Scientist: The target is a Rap1a immunity protein domain-containing protein from an unclassified Synechococcus, possibly just one domain of it: MRNQSIKTLALLGGLLLATTTAKAENPYDPNSYWFGFTAGAGATLCQSVKAGIISKANGVSVFDGIRESFETDPKITEFKDDFLVAFQILKKSPDCNGVIE

The starting antibody Fv, numbered sequentially along each chain, is: VH: DVQLQESGPSLVKPSQTLSLTCSVTGDSVSSQAWSWIRKFPGNRLEYMGYVSVLGLTVYNPSLKSRISITRDTSKNQYYLDLNSVTTEDTATYYCANFEGDYWGQGTLVTVSA VL: DIVLTQSPATLSVTPGNSVSLSCRASQSVRSNLHWYQQKSHESPRLLIKYASTLVSGIPSRFSGSGSGTDFTLSINSVETEDFGMYFCQQAFEDPHTFGGGTKLEIK

Predicted complex (target, then binder):
Amino acid sequence: MRNQSIKTLALLGGLLLATTTAKAENPYDPNSYWFGFTAGAGATLCQSVKAGIISKANGVSVFDGIRESFETDPKITEFKDDFLVAFQILKKSPDCNGVIE
Amino acid sequence: DVQLQESGPSLVKPSQTLSLTCSVTGDSVSSQAWSWIRKFPGNRLEYMGYVSVLGLTVYNPSLKSRISITRDTSKNQYYLDLNSVTTEDTATYYCANFEGDYWGQGTLVTVSA
Amino acid sequence: DIVLTQSPATLSVTPGNSVSLSCRASQSVRSNLHWYQQKSHESPRLLIKYASTLVSGIPSRFSGSGSGTDFTLSINSVETEDFGMYFCQQAFEDPHTFGGGTKLEIK
């Protein structure tokens, strides 16, 4: 169960929060949501690696799983641009050196 | 600004426990992760392990259950205990922060009968 | 464990000449490769982090390159203060590991 459970949680988070047009109760803008999800998850990974809580190899694996979800999951691929904006911000953070490149 | 200094015995007998202290100044021992590294005769470096910001430890499997790294926030120190030493544990021991920016001066520990 | 192989073991150079030191990893460490200098009776000194980022206070004649498995430390116009041991280190995967070192000595 190396990193598969972590990648599964990221995918499930995306799937569970993808809305349909029939659900007017979703209070969040989908673009802001997926930007915030990526930025928050990435920042948390980078800080966890910096703190010695998880290895860089594991942080890389988890973030790569998030990236792959935006490339391949039909429920969220339309938000790939939001992922890319967050990715560029994370890439510039010194805390993400060696984790998000 | 951050300074590390190793202290402890320079001579330990085989089968005993090697115990070293790293004193940290210029930062809190709880604000970073901290490492122990040793250099054997012949210039071979070995990363022994580290204690994380949350107090979790990661040890080199080569040391198995012989190693313990702990910390004391009230003294601003962290420690190495290496059990059941042999002459092959003779080395210079360094404390360092996890990022590798700051190192102690090193302390030579000789294991000899 | 990720094995780091440094070559050459010893490198003799006349001050003023340039040198390159090699570090090869047994599997990819992406950019997570760091270079240290250690002179006799001193602690290791971090020179380059993340393959190519020069540490503040390190002379600009030092540079690093590479990613994945093949890495190079370059010293342009070696000075007498540069002689000593050079180690690469990966901090990508536990346990962190060091290379065997390259001794830089005066020719």
């Amino acid at each position: 169960m190396r990193n598969q459970s972590i990648k599964t949680l990221a995918l499930l988070g995306g799937l569970l929060l993808a809305t349909t047009t029939a659900k007017a109760e979703n209070p969040y803008d989908p673009n802001s949501y997926w930007f915030g999800f990526t930025a928050g998850a990435g920042a948390t990974l980078c800080q966890s690696v910096k703190a010695g809580i998880i290895s860089k190899a594991n942080g890389v694996s988890v973030f790569d799983g998030i990236r792959e979800s935006f490339e391949t999951d039909p429920k969220i691929t339309e938000f790939k641009d939001d992922f890319l904006v967050a990715f560029q911000i994370l890439k510039k953070s010194p805390d993400c050196n060696g984790v998000i490149e | 600004d951050v300074q590390l200094q190793e202290s402890g015995p320079s001579l330990v007998k085989p089968s005993q426990t090697l115990s070293l202290t790293c004193s940290v100044t210029g930062d809190s021992v709880s604000s970073q992760a901290w490492s122990w590294i040793r250099k054997f005769p012949g210039n071979r470096l070995e990363y022994m392990g580290y204690v994380s910001v949350l107090g979790l430890t990661v040890y080199n499997p080569s040391l198995k259950s012989r190693i313990s790294i702990t910390r004391d926030t009230s003294k601003n120190q962290y420690y190495l205990d290496l059990n059941s030493v042999t002459t092959e544990d003779t080395a210079t021991y360094y404390c360092a922060n996890f990022e590798g920016d700051y190192w102690g001066q090193g302390t030579l520990v000789t294991v000899s009968a | 464990d990720i094995v780091l192989t440094q070559s050459p073991a010893t490198l003799s150079v006349t001050p003023g000449n340039s040198v390159s030191l090699s570090c090869r990893a047994s599997q990819s460490v992406r950019s997570n490769l760091h270079w240290y200098q250690q002179k006799s009776h001193e602690s290791p000194r971090l020179l380059i982090k993340y393959a190519s980022t020069l540490v503040s206070g390190i002379p600009s004649r030092f540079s690093g390159s590479g990613s994945g498995t093949d890495f190079t430390l370059s010293i342009n116009s070696v000075e007498t203060e540069d002689f000593g041991m050079y180690f690469c280190q990966q901090a990508f995967e536990d346990p962190h590991t060091f290379g065997g070192g390259t001794k830089l000595e005066i020719k």

Colleague: All structures and binding outcomes here are computed, not measured.

Scientist: What does light-chain Glu93Asp, in CDR-L3, do?

Colleague: It is predicted to be tolerated. The glutamate has no lasting contact with the target, while the shorter aspartate rests against target Ala57, and light-chain Phe92 gains a backbone hydrogen bond with target Lys56. These additions bring no clear benefit, so the starting sequence remains the working design.

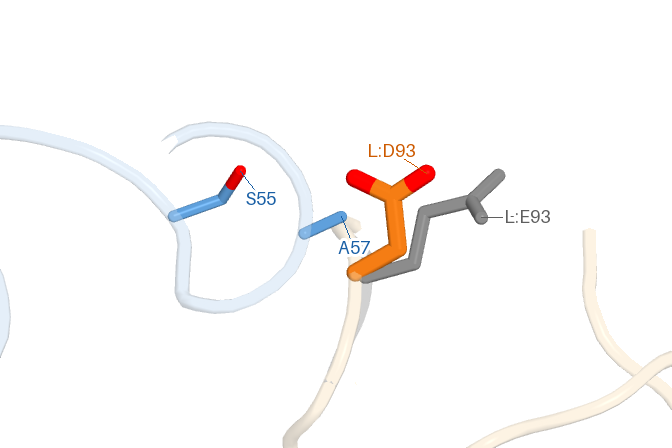
Light-chain Glu93Asp, with the old side chain in gray, the new one in orange and target Ser55 and Ala57 in blue. In every panel, a dashed line is a polar contact in that particular model; the discussion ignores those that don't recur across predictions.

Scientist: How about heavy-chain Ser52Asp + Val53Arg with light-chain Tyr50Phe?

Colleague: Computed binding goes down sharply. In the working design's CDR-H2, Ser52 lies against target Gly52, and Val53 holds target Ala51 through packing and a backbone hydrogen bond. Light-chain Tyr50, in CDR-L2, hydrogen-bonds to target Lys56. The variant cannot be placed reliably on the target, so its contacts are unknown.

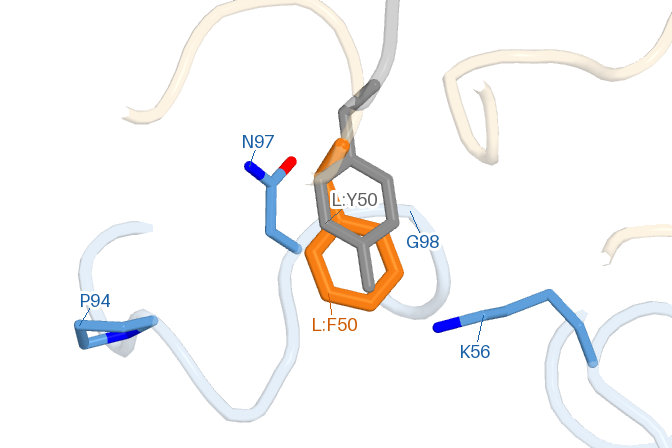
Light-chain Tyr50Phe near target Lys56, Asn97 and Gly98.

Scientist: And heavy-chain Val53Leu + Phe98Trp with light-chain Ser31Gly + Ala91Val?

Colleague: That is predicted to be very damaging, and no dependable complex emerges. Heavy-chain Phe98, in CDR-H3, normally meets target Gly52, and light-chain Ser31 hydrogen-bonds to target Glu101. Glycine removes the serine's hydroxyl while the other changes add bulk, but their effects cannot be separated.

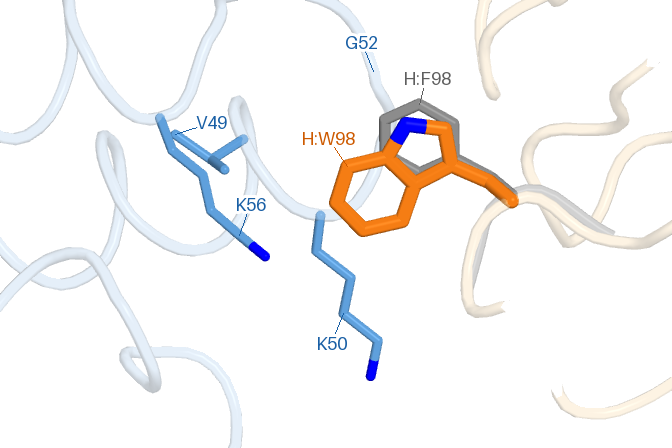
Heavy-chain Phe98Trp laid onto the earlier design's pose, with target Val49, Lys50, Gly52 and Lys56.

Scientist: What happens with light-chain Phe92His alone?

Colleague: It is predicted to weaken binding. This CDR-L3 phenylalanine covers Lys56, Ala57 and Val60 on a target helix, and its backbone hydrogen-bonds to that of Ala57. With histidine the binding geometry becomes uncertain. A smaller, more polar ring probably suits this largely nonpolar patch less well.

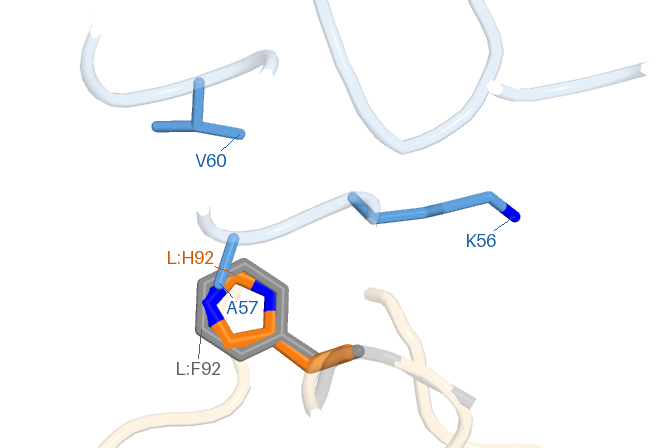
Light-chain Phe92His beside target Lys56, Ala57 and Val60.

Scientist: What about heavy-chain Ser52Tyr + Phe98Met with light-chain Tyr50Asn?

Colleague: Computed binding falls a long way, leaving no trustworthy arrangement to inspect. Both heavy-chain changes reshape residues that sit against target Gly52. The light-chain change removes a ring that lies across target Lys56, Asn97 and Gly98. Crowding on one side and lost packing on the other are both plausible.

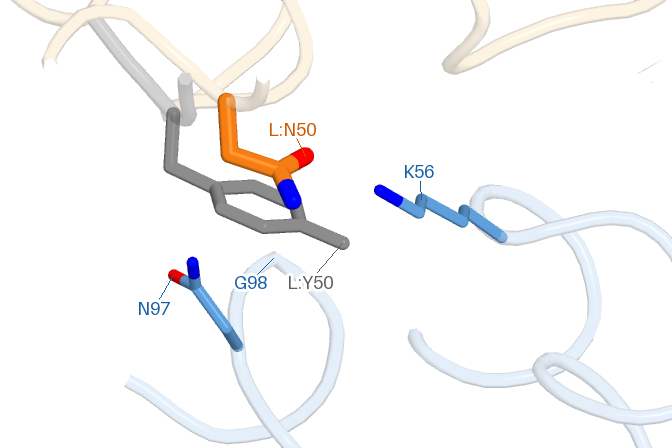
Light-chain Tyr50Asn with target Lys56, Asn97 and Gly98.

Scientist: And heavy-chain Tyr50Ile + Val53Thr + Glu99Val with light-chain Phe92Leu?

Colleague: The set is predicted to weaken binding greatly. It removes the heavy-chain tyrosine that hydrogen-bonds to the backbone of target Gly52, along with the light-chain ring on the target helix. Heavy-chain Glu99 only grazes target Lys50 beforehand. Where the replacements sit is unresolved, and none can be singled out.

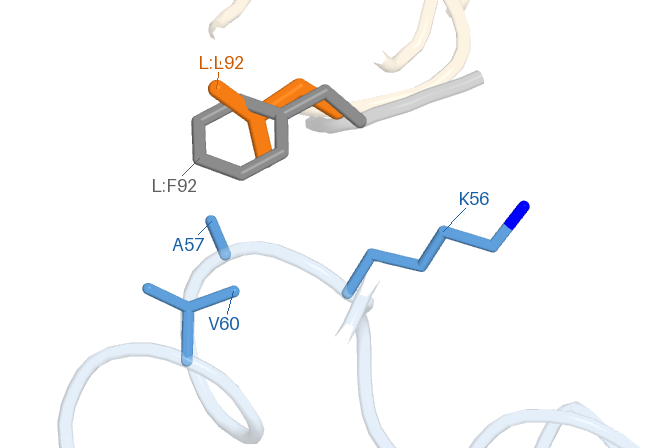
Light-chain Phe92Leu laid onto the earlier design's pose, with target Lys56, Ala57 and Val60.

Scientist: What does heavy-chain Val53Leu do by itself?

Colleague: Computed binding goes down. Leucine keeps both the packing against target Ala51 and the backbone hydrogen bond to it, so the contacts don't explain the loss. Valine's more compact shape may simply fit better.

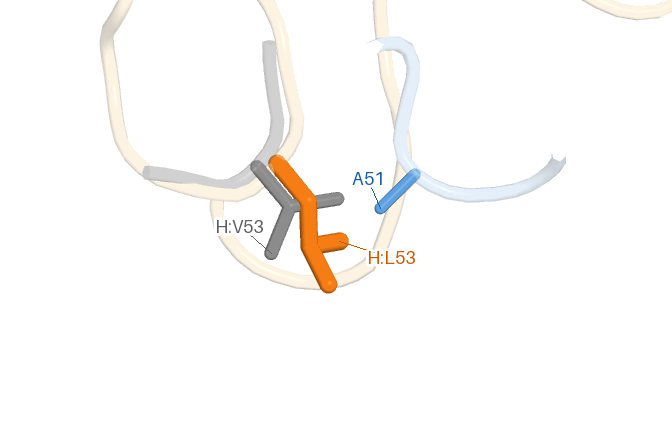
Heavy-chain Val53Leu next to target Ala51.

Scientist: How does heavy-chain Ser52Gln + Phe98Ile with light-chain Ala91Tyr + Phe92Trp fare?

Colleague: It is predicted to be severely damaging. Light-chain Ala91 and Phe92 both border target Lys56, so enlarging them together may crowd it. However, the heavy-chain residues around target Gly52 also change, and the modelled complex is too uncertain to show the cause.

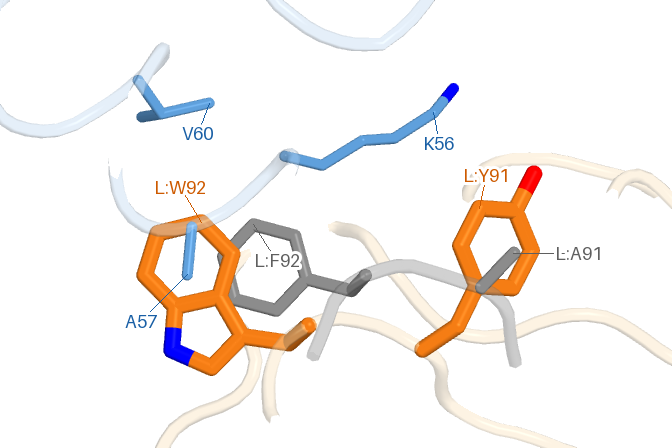
Light-chain Ala91Tyr + Phe92Trp with target Lys56, Ala57 and Val60.

Scientist: What about light-chain Arg30Leu, in CDR-L1?

Colleague: This is predicted to strengthen binding, and the variant becomes the working design. Arginine forms a salt bridge with target Asp64, whereas leucine settles against target Val60. Light-chain Phe92 also gains a backbone hydrogen bond with target Lys56, while light-chain Tyr50 stops packing against that lysine. Exposed salt bridges compete with water and often contribute little, so covering the valine with a nonpolar side chain may be worth more.

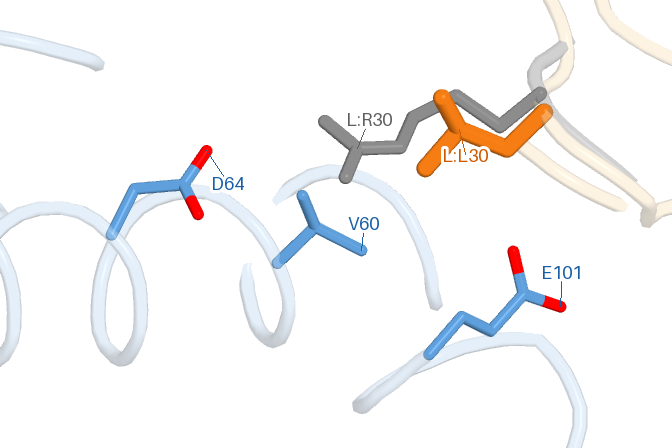
Light-chain Arg30Leu with target Val60, Asp64 and Glu101.

Scientist: And heavy-chain Phe98Leu with light-chain Ala91Asp + Glu93Asp?

Colleague: Computed binding goes up, and all three changes carry forward. Where light-chain Ala91 only brushes target Lys56, aspartate presses against it and forms a salt bridge. Light-chain Asp93 makes fuller contact with target Ala57. In exchange, heavy-chain Leu98 merely skims target Lys50 and Gly52, heavy-chain Tyr50 loses its hydrogen bond to Gly52, and light-chain Phe92 loses its backbone bond to Lys56.

Pairing the lysine with an acid is a plausible source of the gain, especially as Glu93Asp alone is neutral in the starting design, but no variant isolates it.

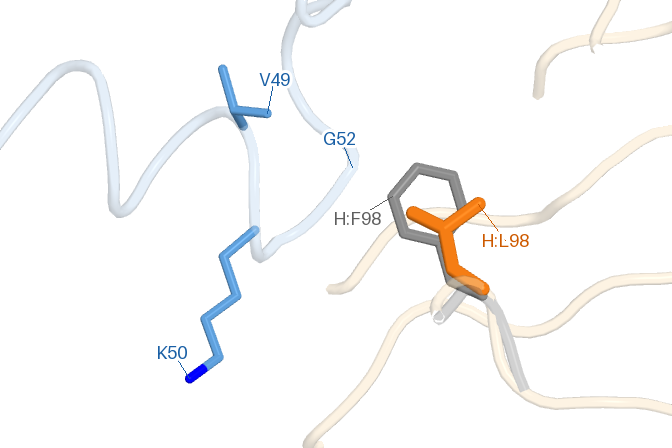
Heavy-chain Phe98Leu near target Val49, Lys50 and Gly52.

Scientist: What comes of heavy-chain Ser30Thr + Leu56Asp + Val58Thr with light-chain Val29Ile?

Colleague: The combination is predicted to be advantageous and joins the working design. These positions, in CDR-H1, CDR-H2 and CDR-L1, make no persistent target contact before or after, and light-chain Asn32 loses its packing against target Lys56. The contacts therefore don't account for the gain. An indirect effect on loop shape or surface polarity is possible.

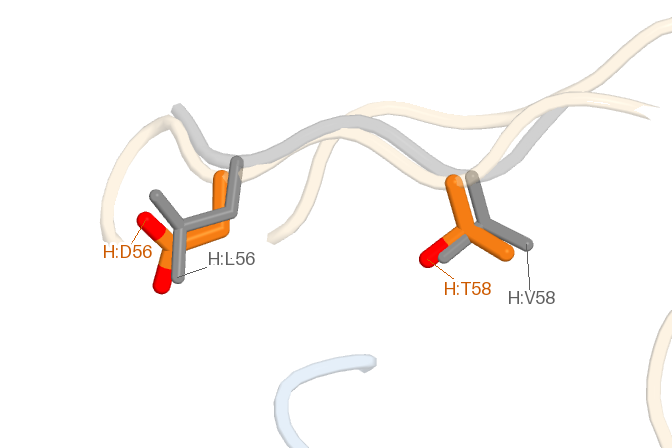
Heavy-chain Leu56Asp + Val58Thr, with no target residue close enough to draw.

Scientist: How about heavy-chain Val53Ile with light-chain Asp91Leu + Phe92Asp?

Colleague: Computed binding drops steeply, and the antibody finds no convincing position. Leucine cannot keep the salt bridge to target Lys56, and aspartate puts a charge in place of the ring against target Lys56 and Ala57. Either could hurt, as could the larger heavy-chain residue at the contact with target Ala51.

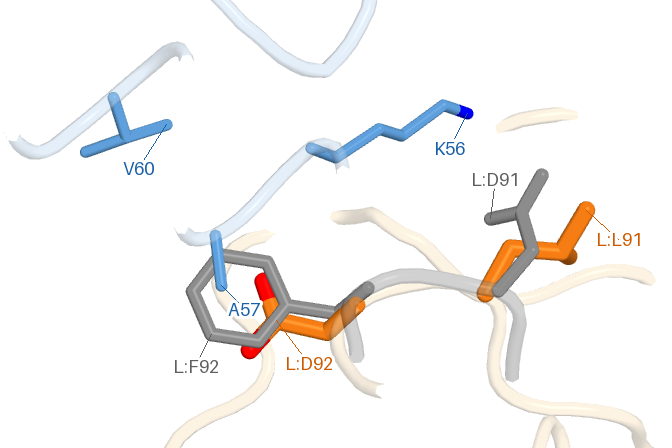
Light-chain Asp91Leu + Phe92Asp laid onto the earlier design's pose, with target Lys56, Ala57 and Val60.

Scientist: And heavy-chain Val53Asp alone?

Colleague: It is predicted to be highly damaging. The packing and backbone hydrogen bond with target Ala51 survive, and light-chain Asn32 regains its packing against target Lys56, so lost contacts are not the explanation. One inference is that a charge is costly beside alanine's methyl group. Together with the leucine result, this suggests a preference for something both compact and nonpolar.

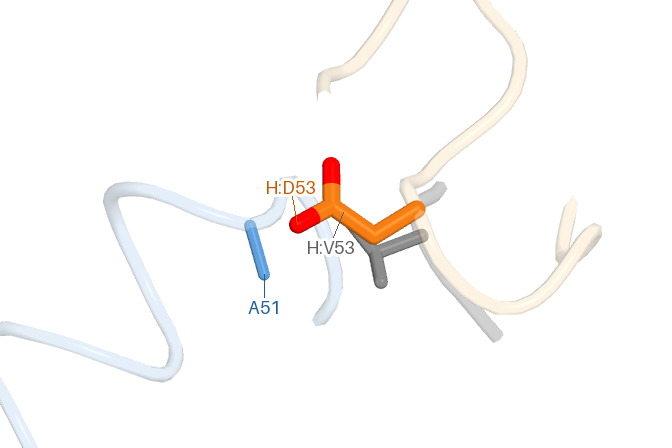
Heavy-chain Val53Asp next to target Ala51.

Scientist: What does light-chain Leu30Ile + His34Met + Tyr50Glu + Asp91Tyr do?

Colleague: It is predicted to weaken binding substantially. The variant gives up the acid paired with target Lys56 and the ring against target Asn97 and Gly98. It also alters the leucine on target Val60 and a histidine at the fringe of Lys56. Without a reliable structure, there is no telling whether the new glutamate reaches the lysine.

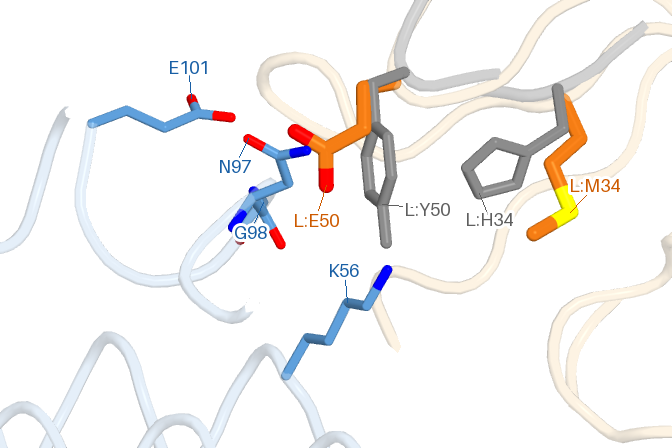
Light-chain His34Met + Tyr50Glu laid onto the earlier design's pose, with target Lys56, Asn97, Gly98 and Glu101.

Scientist: What about light-chain Tyr50Phe on its own?

Colleague: Computed binding is essentially unchanged, and the working design keeps tyrosine. Phenylalanine loses the hydrogen bond to target Lys56 but still lies against target Asn97 and Gly98, while light-chain Asn32 regains packing against the lysine. The hydroxyl seems dispensable here, perhaps because light-chain Asp91 and Asn32 already give that lysine polar partners.

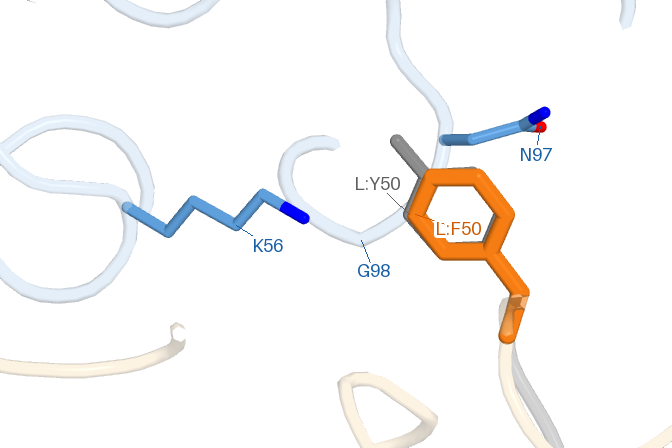
Light-chain Tyr50Phe with target Lys56, Asn97 and Gly98.

Scientist: And heavy-chain Ala33Glu + Tyr50Phe + Glu99Pro?

Colleague: Computed binding goes down markedly, with no well-defined complex. In the working design, heavy-chain Ala33 sits at the edge of target Ala51 and Gly52, heavy-chain Tyr50 rests on Gly52, and heavy-chain Glu99 grazes target Lys50. Glutamate may be too large and charged for the alanine's space, and proline may distort CDR-H3, but neither is tested alone.

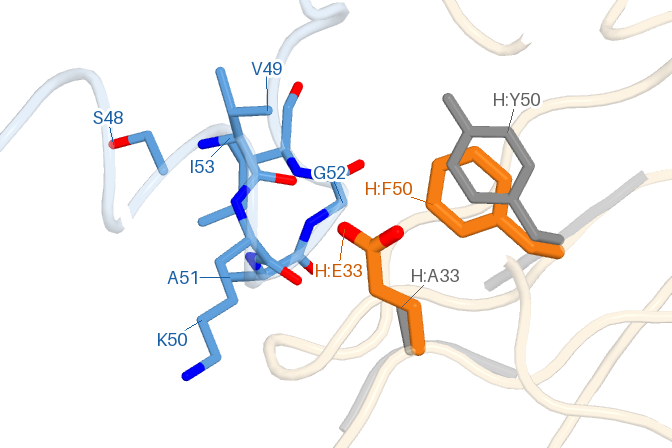
Heavy-chain Ala33Glu + Tyr50Phe laid onto the earlier design's pose, with target Ser48 through Ile53.

Scientist: Which design comes out best overall?

Colleague: The one with heavy-chain Ser30Thr + Leu56Asp + Val58Thr + Phe98Leu and light-chain Val29Ile + Arg30Leu + Ala91Asp + Glu93Asp. Its predicted binding is far better than the starting design's, and its interface is modelled with confidence.

Its sequence is: VH: DVQLQESGPSLVKPSQTLSLTCSVTGDSVTSQAWSWIRKFPGNRLEYMGYVSVLGDTTYNPSLKSRISITRDTSKNQYYLDLNSVTTEDTATYYCANLEGDYWGQGTLVTVSA VL: DIVLTQSPATLSVTPGNSVSLSCRASQSILSNLHWYQQKSHESPRLLIKYASTLVSGIPSRFSGSGSGTDFTLSINSVETEDFGMYFCQQDFDDPHTFGGGTKLEIK

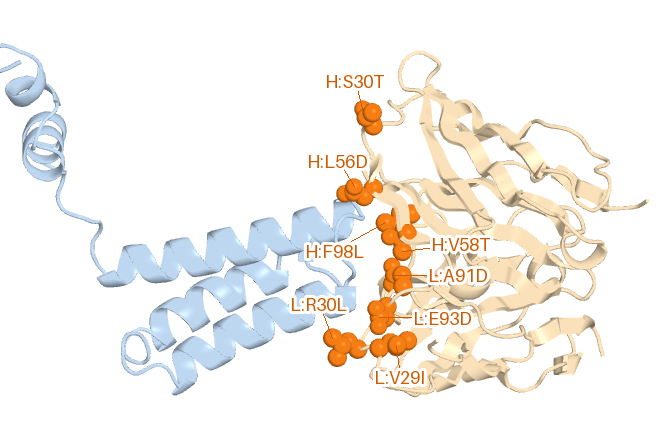
The whole final complex, with the target in pale blue, the binder in pale orange and side chains that differ from the start as orange spheres.

Scientist: So what does this target want from a binder?

Colleague: The predictions favor a light chain that surrounds target Lys56 with an acid at position 91, a hydrogen-bonding Asn32 and a phenylalanine at 92, which joins Asp93 against target Ala57. They prefer leucine at light-chain 30, against target Val60, to a salt-bridging arginine. At light-chain 50, either tyrosine or phenylalanine supplies a ring for target Asn97 and Gly98, while light-chain Ser31 hydrogen-bonds to target Glu101.

In the favored design, heavy-chain Tyr50, Ser52, Val53 and Leu54 fit against the uncharged target stretch from Ala51 to Ile53, with compact, nonpolar valine preferred at 53.

The clearest changes to avoid are leucine or aspartate at heavy-chain 53 and histidine at light-chain 92. Replacing several contacting residues at once is also usually predicted to be very damaging. The exception includes the new acid beside target Lys56 and leaves heavy-chain Val53 and light-chain Tyr50 and Phe92 in place.